# Side-chain edits in a minibinder against bacterial methylmalonyl-CoA epimerase

The target was a bacterial methylmalonyl-CoA epimerase: MACSFPFAISPQEPCMIGRLNHVAIAVPDLDAATRMYRDTLGAQVSEPLPQPAHGVTVVFITLPNTKIELLHPLGEKSTIAGFLEKNPAGGIHHVCYEVEDILAARDQLKAQGLRVLGDGEPRLGAHDKPVLFLHPKDCYGTLVELEQA

The starting design was a 72-residue minibinder: GVDAANMSKPEYERLMNQYMSRYSELRRRRAEVKAAGGEDAEAQVAELERQMEQTQREAQRIGKVYYAAQRQ

Predicted complex (target, then binder):
């Protein structure tokens, strides 16, 4: 299947995923990582925003074509803390692709045998949009998030 | 109220743990209401979701003040 435009090689079968919404990077020191992106890499950074719903504090880094989310654990039961224990210097935690219809994507992916984490239903994500996470064993070791566009 | 502008990092972290615990408890209660069903389930879920959203907004407001005071 061709999923490219502007070349329109196969217009009959649209791509499930669209733009890369963000890359999430878990960091052991949020202030230091923010300074590196802002001052060393010359990026626009947000103020830190606690998200108790997701057990993280996030800093958004806006790029022309996507964004980076710097994530630091918030709370004793944060799932990011386990990632950082295994990766003390930090690292890419997940990538997020946009989908036009998250329920259709869920149904199609489940039918193809991919595991949707949690109870298998979309939940509101950090951007107040429905999201799903796919099991990393089904995604070649990458934690994949899908977010309703 | 809470003086986030003069809060130490350990005090801030303890407060954020309280917000996360409150959010988690509300989420658990919502799951219980959904599973039990009943005549008022939709209204109860909506109220719990309102409280979850408020909990997140309060934590975010406090965090913005705390981080502004810590600037660099």
């Amino acid at each position: 299947m061709a999923c490219s435009f502007p070349f329109a090689i196969s217009p009959q079968e649209p791509c499930m995923i669209g733009r890369l919404n963000h890359v999430a990077i878990a960091v052991p020191d949020l202030d230091a990582a923010t300074r590196m992106y802002r001052d060393t890499l010359g990026a626009q950074v947000s103020e830190p925003l606690p998200q108790p719903a997701h057990g993280v504090t996030v800093v958004f880094i806006t790029l022309p074509n996507t964004k980076i989310e710097l994530l630091h654990p918030l709370g004793e039961k944060s799932t990011i803390a386990g990632f950082l224990e295994k990766n003390p210097a930090g690292g890419i935690h997940h990538v997020c692709y946009e989908v036009e219809d998250i329920l259709a994507a869920r149904d199609q992916l489940k039918a193809q045998g991919l595991r949707v984490l949690g109870d298998g239903e979309p939940r509101l994500g950090a951007h107040d949009k429905p999201v799903l996470f796919l099991h990393p064993k089904d995604c070649y070791g990458t934690l994949v998030e899908l977010e309703q566009a | 109220g809470v003086d986030a502008a003069n809060m130490s990092k350990p005090e801030y972290e303890r407060l954020m743990n309280q917000y996360m615990s409150r959010y988690s408890e509300l989420r658990r209660r919502r799951a219980e209401v959904k599973a039990a069903g009943g005549e008022d389930a939709e209204a109860q879920v909506a109220e719990l979701e309102r409280q979850m959203e408020q909990t997140q907004r309060e934590a975010q407001r406090i965090g913005k003040v705390y981080y502004a005071a810590q600037r660099q």

The site centered on target residues E47 to G55, a proline-rich stretch of strand and loop, with target L74 and G75 alongside. From binder helix 1, M16 lay against target P50 and L74, M20 against target G55 and G75, and Y23 against target A53. From helix 2, Q56 and A59 met target P52, while Q60 rested on target L49 and hydrogen-bonded to the backbone of P50. Farther along, binder Y67 covered target P48, and binder R71 formed a salt bridge with target E47.

All structures and effects on binding were computed, and none has been tested experimentally. Each edit was made in the best binder so far, called the parent sequence.

## 1. Y67->M

Introduced into the parent sequence, Y67->M produced a loss in predicted binding. The helix 2 tyrosine had lain against target P48, and with methionine the binder could not be placed reliably. Tyrosine often sits well on proline, and a flexible chain may have been a poor substitute for its shape. Y67 stayed.

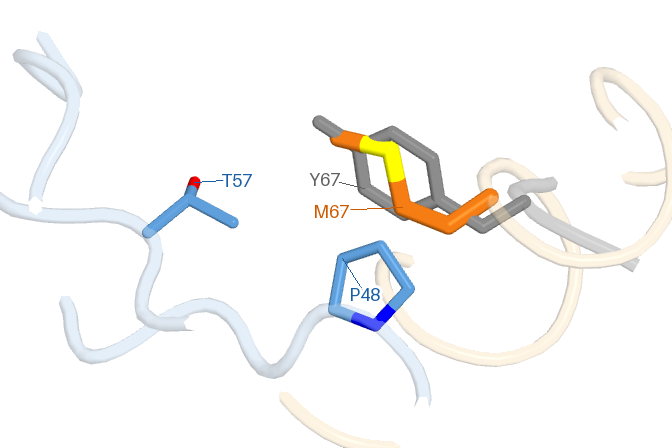
Y67->M laid onto the parent's pose, with the old side chain gray, the new one orange and target P48 and T57 blue. Here and below, any dashes link polar atoms that lie close in one sampled model; a bond that most other predictions lack is treated as absent in the text.

## 2. G63->Y

For the G63->Y variant, predicted affinity fell relative to the parent sequence. The glycine, on helix 2, had only grazed target P50, and the variant had no dependable binding geometry. A large ring probably did not fit where the helix passed the target strand, and the edit was dropped.

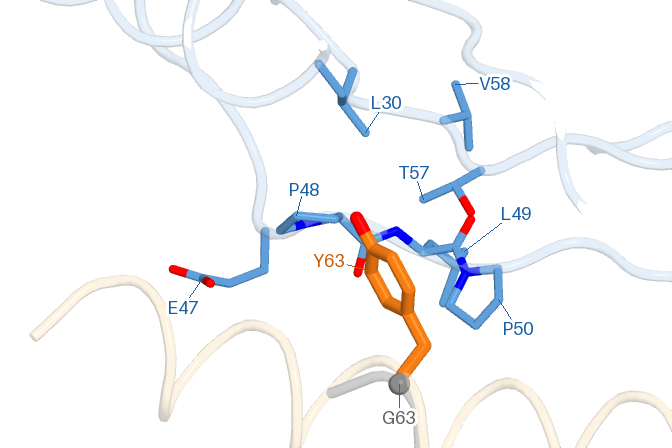
G63->Y laid onto the parent's pose, near target E47, P48, L49, P50 and T57.

## 3. E53->R

Set against the parent sequence, the E53->R variant was predicted to bind tighter. The helix 2 glutamate had made no lasting contact, whereas arginine just reached target L124, and binder M20 gained packing against target K77. The reversed charge may also have suited nearby target D128, although no salt bridge appeared. The edit was carried forward.

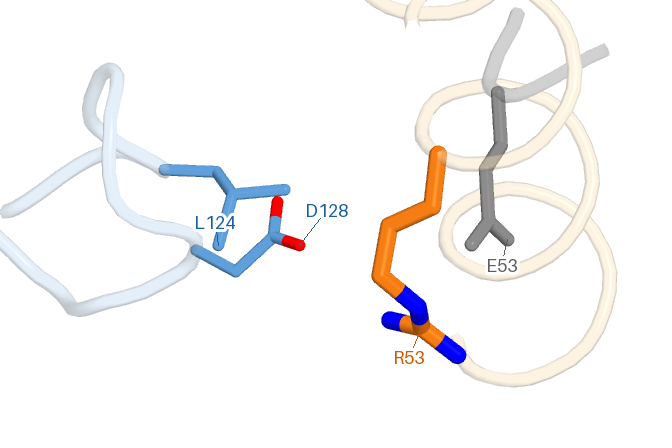
E53->R beside target L124 and D128.

## 4. Y67->I

With Y67->I in place, modeled binding was much weaker than for the parent sequence. The tyrosine by now touched both target P48 and T57, while the variant gave no trustworthy complex. Isoleucine is short and branched, so hydrophobicity alone apparently could not replace the tyrosine's reach and flat face. The parent was unchanged.

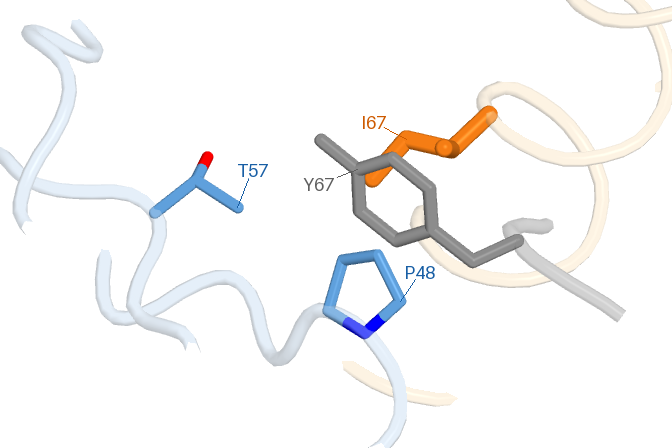
Y67->I beside target P48 and T57.

## 5. Y67->W

With Y67->W, the binder was expected to hold the target far less tightly. No reliable arrangement replaced the tyrosine's packing on target P48 and T57. Tryptophan is aromatic too, but it is wider and lacks the hydroxyl, which suggested that this spot favored tyrosine specifically. Y67 was kept.

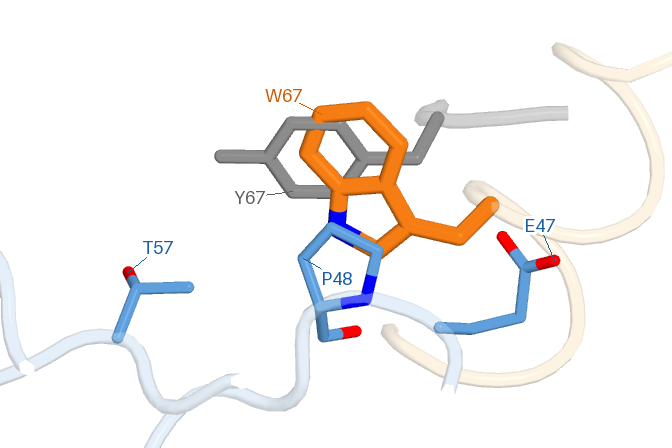
Y67->W with target E47, P48 and T57.

## 6. Q60->G

Made in the parent sequence, Q60->G caused a large loss in computed binding. This helix 2 glutamine had done two jobs, lying across target L49 and P50 and hydrogen-bonding to the P50 backbone. Glycine has no side chain for either and also tends to loosen helices, which may explain why the binder found no convincing position. The edit was discarded.

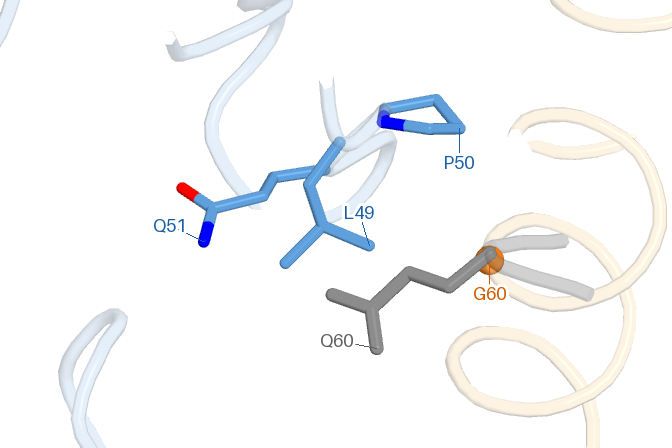
Q60->G opposite target L49, P50 and Q51.

## 7. K64->T

For the K64->T variant, predicted affinity fell steeply. The helix 2 lysine had leaned on target L49, presumably through the hydrocarbon part of its side chain, and the variant's placement was uncertain. Threonine was probably too short to reach the leucine, and its branching is less comfortable in a helix. K64 remained.

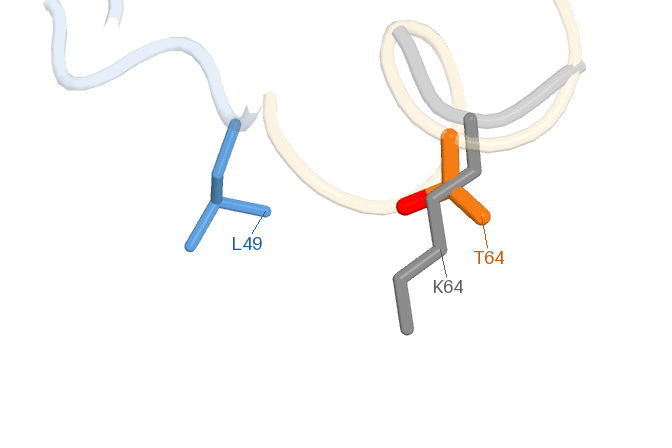
K64->T next to target L49.

## 8. Q60->Y

Compared with the parent sequence, the Q60->Y variant was predicted to bind much more weakly. It yielded no well-defined complex in which to examine new contacts. A rigid ring seemed unlikely to reproduce both the glutamine's fit over target L49 and P50 and its backbone hydrogen bond. Glutamine was retained.

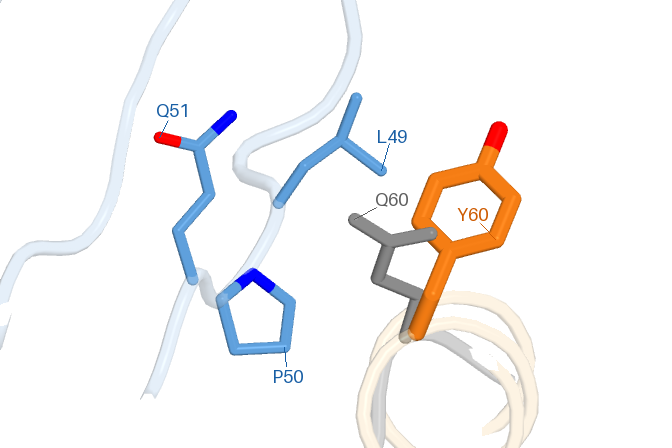
Q60->Y opposite target L49, P50 and Q51.

## 9. M20->V

With M20->V in place, modeled binding was much stronger than for the parent sequence. The helix 1 methionine had spread over target P52, G55, G75 and K77. Valine kept the first two and exchanged the others for target L74. Binder Y23 also gained target P52, although binder Y67 lost target T57. A compact hydrophobic group plausibly fitted this recess better and let helix 1 settle against the proline. The edit joined R53 in the parent sequence.

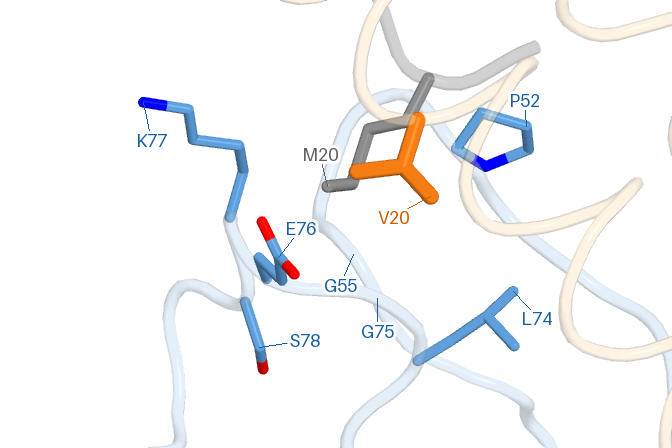
M20->V among target P52, G55, L74, G75 and K77.

## 10. Q56->M

With Q56->M, the binder was expected to hold the target less tightly. The helix 2 glutamine had touched target P52 and hydrogen-bonded to the backbone of A53. Methionine lay along target Q51, P52 and A53 but could not make that bond, and binder K64 and R71 lost their packing on target L49 and E47, respectively. Broader local contact apparently did not repay those losses, and Q56 stayed.

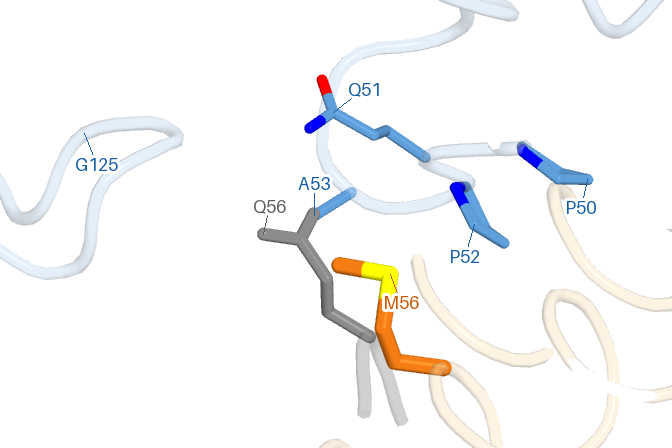
Q56->M near target Q51, P52 and A53.

## 11. R27->E

Introduced into the parent sequence, R27->E produced a gain in predicted binding. The helix 1 arginine had hydrogen-bonded to the backbone of target A53, but it also held a positive charge close to target R123. Glutamate gave up the hydrogen bond and formed a salt bridge with that target arginine. Turning repulsion into attraction was the likely benefit, and E27 was carried forward with V20 and R53.

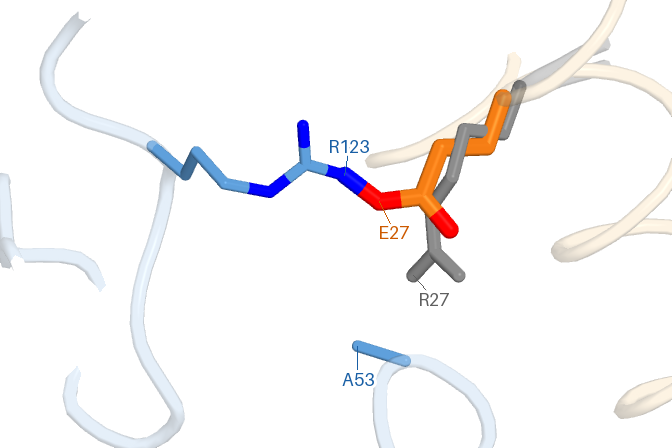
R27->E with target A53 and R123.

## 12. V20->A

For the V20->A variant, computed affinity dropped sharply. In the current parent, valine touched target P52, G55, L74 and K77, of which alanine reached only P52. Binder Y23 and Q56 also came away from that proline, and Q56 lost its hydrogen bond to target A53. Alanine seemed too small to fill the recess and support the neighboring contacts, so valine stayed.

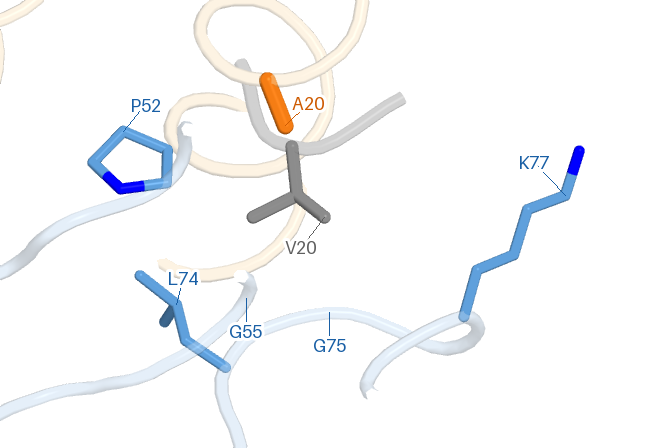
V20->A among target P52, G55, L74 and K77.

## 13. K64->R

Side by side, the K64->R variant and the parent sequence were predicted to bind about equally. Arginine rested on target L49 just as lysine had. Taken with the threonine result, this suggested that a long side chain mattered more than which basic group ended it. The parent kept its lysine.

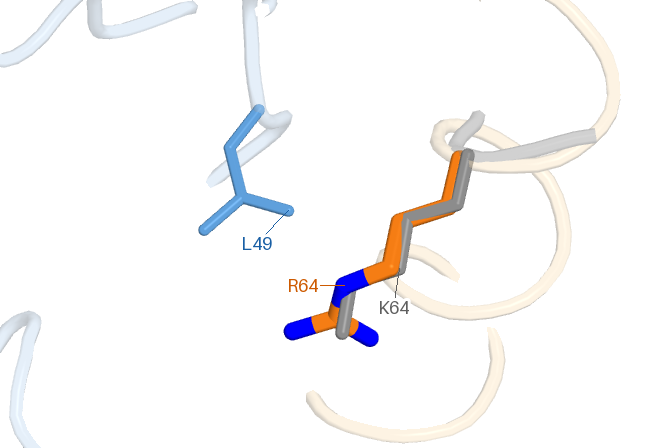
K64->R next to target L49.

## 14. G63->Y

With G63->Y in place, this time alongside V20, E27 and R53, modeled binding was far weaker than for the parent sequence. Glycine still only brushed target P50, and tyrosine again left the binder without a credible placement. The edits elsewhere had apparently opened no room for a ring, and G63 was retained.

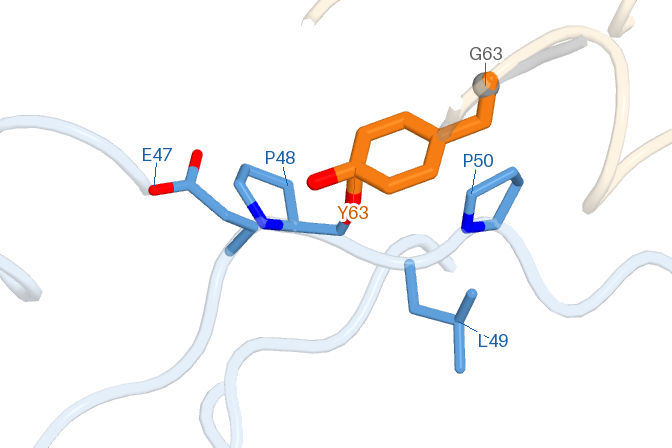
G63->Y facing target E47, P48, L49 and P50.

## 15. V20->Y

With V20->Y, the binder was expected to grip the target much less tightly. Tyrosine kept target P52 and G55 and reached S78, but gave up L74 and K77. On the other helix, binder Q60 lost its packing against target P50. The ring probably overfilled a space that suited valine better than either smaller or longer residues. The edit was dropped.

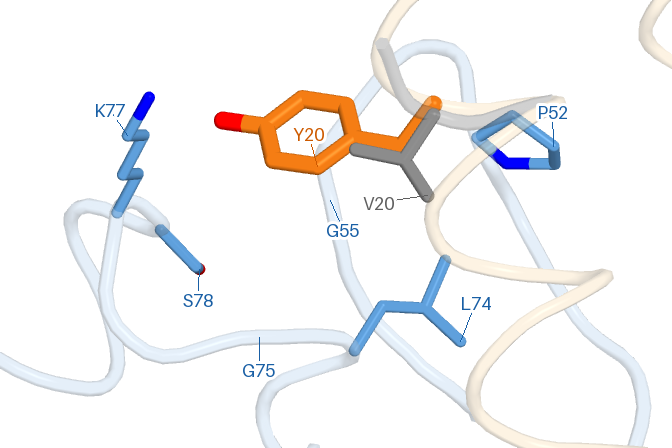
V20->Y among target P52, G55, L74, K77 and S78.

## 16. M16->E

Made in the parent sequence, M16->E brought a large loss in predicted binding. Glutamate still reached from helix 1 to target P50 and L74, but binder Y19 lost contact with target P52, and binder V20 with target G55 and K77. Holding a carboxylate against nonpolar residues costs it hydration and offers no partner in return, which likely unsettled the helix's packing. M16 stayed.

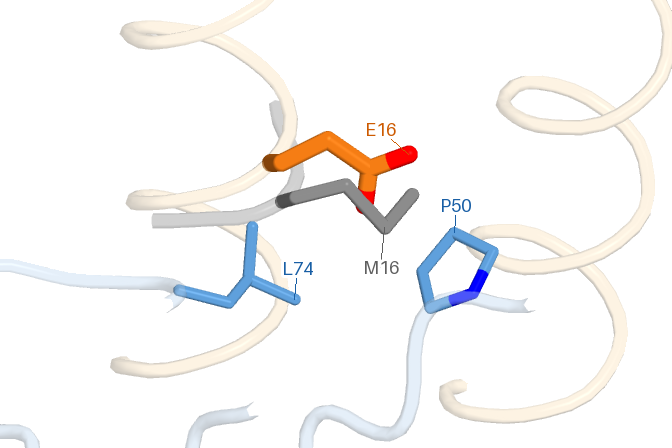
M16->E against target P50 and L74.

## 17. Y23->L

For the Y23->L variant, computed affinity stayed about level with the parent sequence. Leucine covered target P52 and A53, as the helix 1 tyrosine had. Binder Q56 picked up target Q51, while binder V20 lost target G55 and K77. Nonpolar bulk seemed sufficient here even without a ring, but the edit offered no advantage and was not kept.

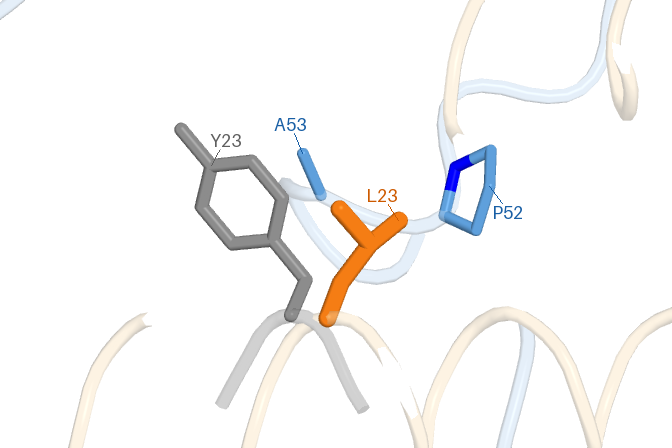
Y23->L over target P52 and A53.

## 18. Q60->E

Against the parent sequence, the Q60->E variant was predicted to bind more weakly. Glutamate stayed on target L49 and hydrogen-bonded to Q51, but lost both the packing and the backbone bond at P50. Binder Q56 moved from target P52 to Q51, and binder V20 lost target K77. Binder R30 no longer sat near the like charge of target R123, apparently too small a relief to compensate. The likely problem was that glutamate, despite its similar shape, cannot donate a hydrogen bond to a backbone carbonyl. Q60 remained.

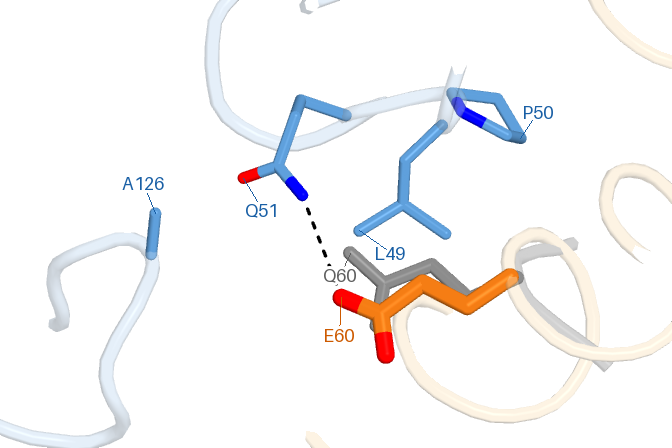
Q60->E with target L49, P50, Q51 and A126.

## 19. M16->R

With M16->R in place, modeled binding was weaker than for the parent sequence. Arginine kept the contacts with target P50 and L74, but the binder shifted. Its N17 lost packing on target G75 and a hydrogen bond to the E76 backbone, and its Y19 left target P52. This nonpolar patch seemed to disfavor a charge of either sign, and methionine was kept.

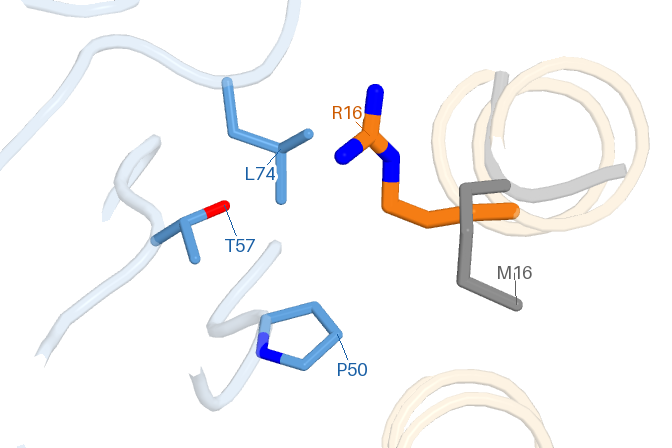
M16->R near target P50, T57 and L74, with the parent binder laid onto the new pose.

## The best design and what the target favored

The highest-ranked design carried M20->V/R27->E/E53->R. It was predicted to bind far better than the start, and its interface was modeled with confidence.

Its sequence was: GVDAANMSKPEYERLMNQYVSRYSELERRRAEVKAAGGEDAEAQVAELERQMRQTQREAQRIGKVYYAAQRQ

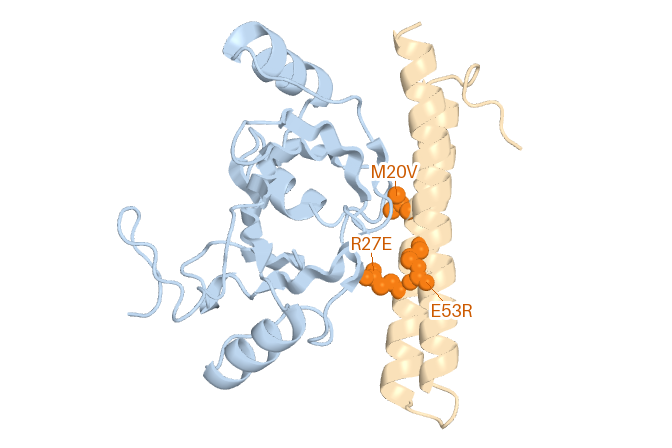
The whole final complex, with the target pale blue, the binder pale orange and the side chains from M20->V/R27->E/E53->R as orange spheres.

The predictions favored a binder that covered the target's prolines with closely fitted side chains. On helix 1, that meant methionine at 16 against target P50 and L74, and valine at 20 between target P52 and L74. Either tyrosine or leucine served at 23. On helix 2, they favored tyrosine at 67 over target P48, a long lysine or arginine at 64 along target L49, and glutamines at 56 and 60 to hydrogen-bond to the target backbone. At the rim, they preferred glutamate at 27 opposite target R123, and arginine at 53 near target L124.

The same predictions argued against a charge at binder position 16, a side chain smaller or much larger than valine at 20, a bulky ring at 63 and a short, branched residue at 64. They also disfavored every replacement tried for binder Q56, Q60 and Y67, even those that looked chemically conservative.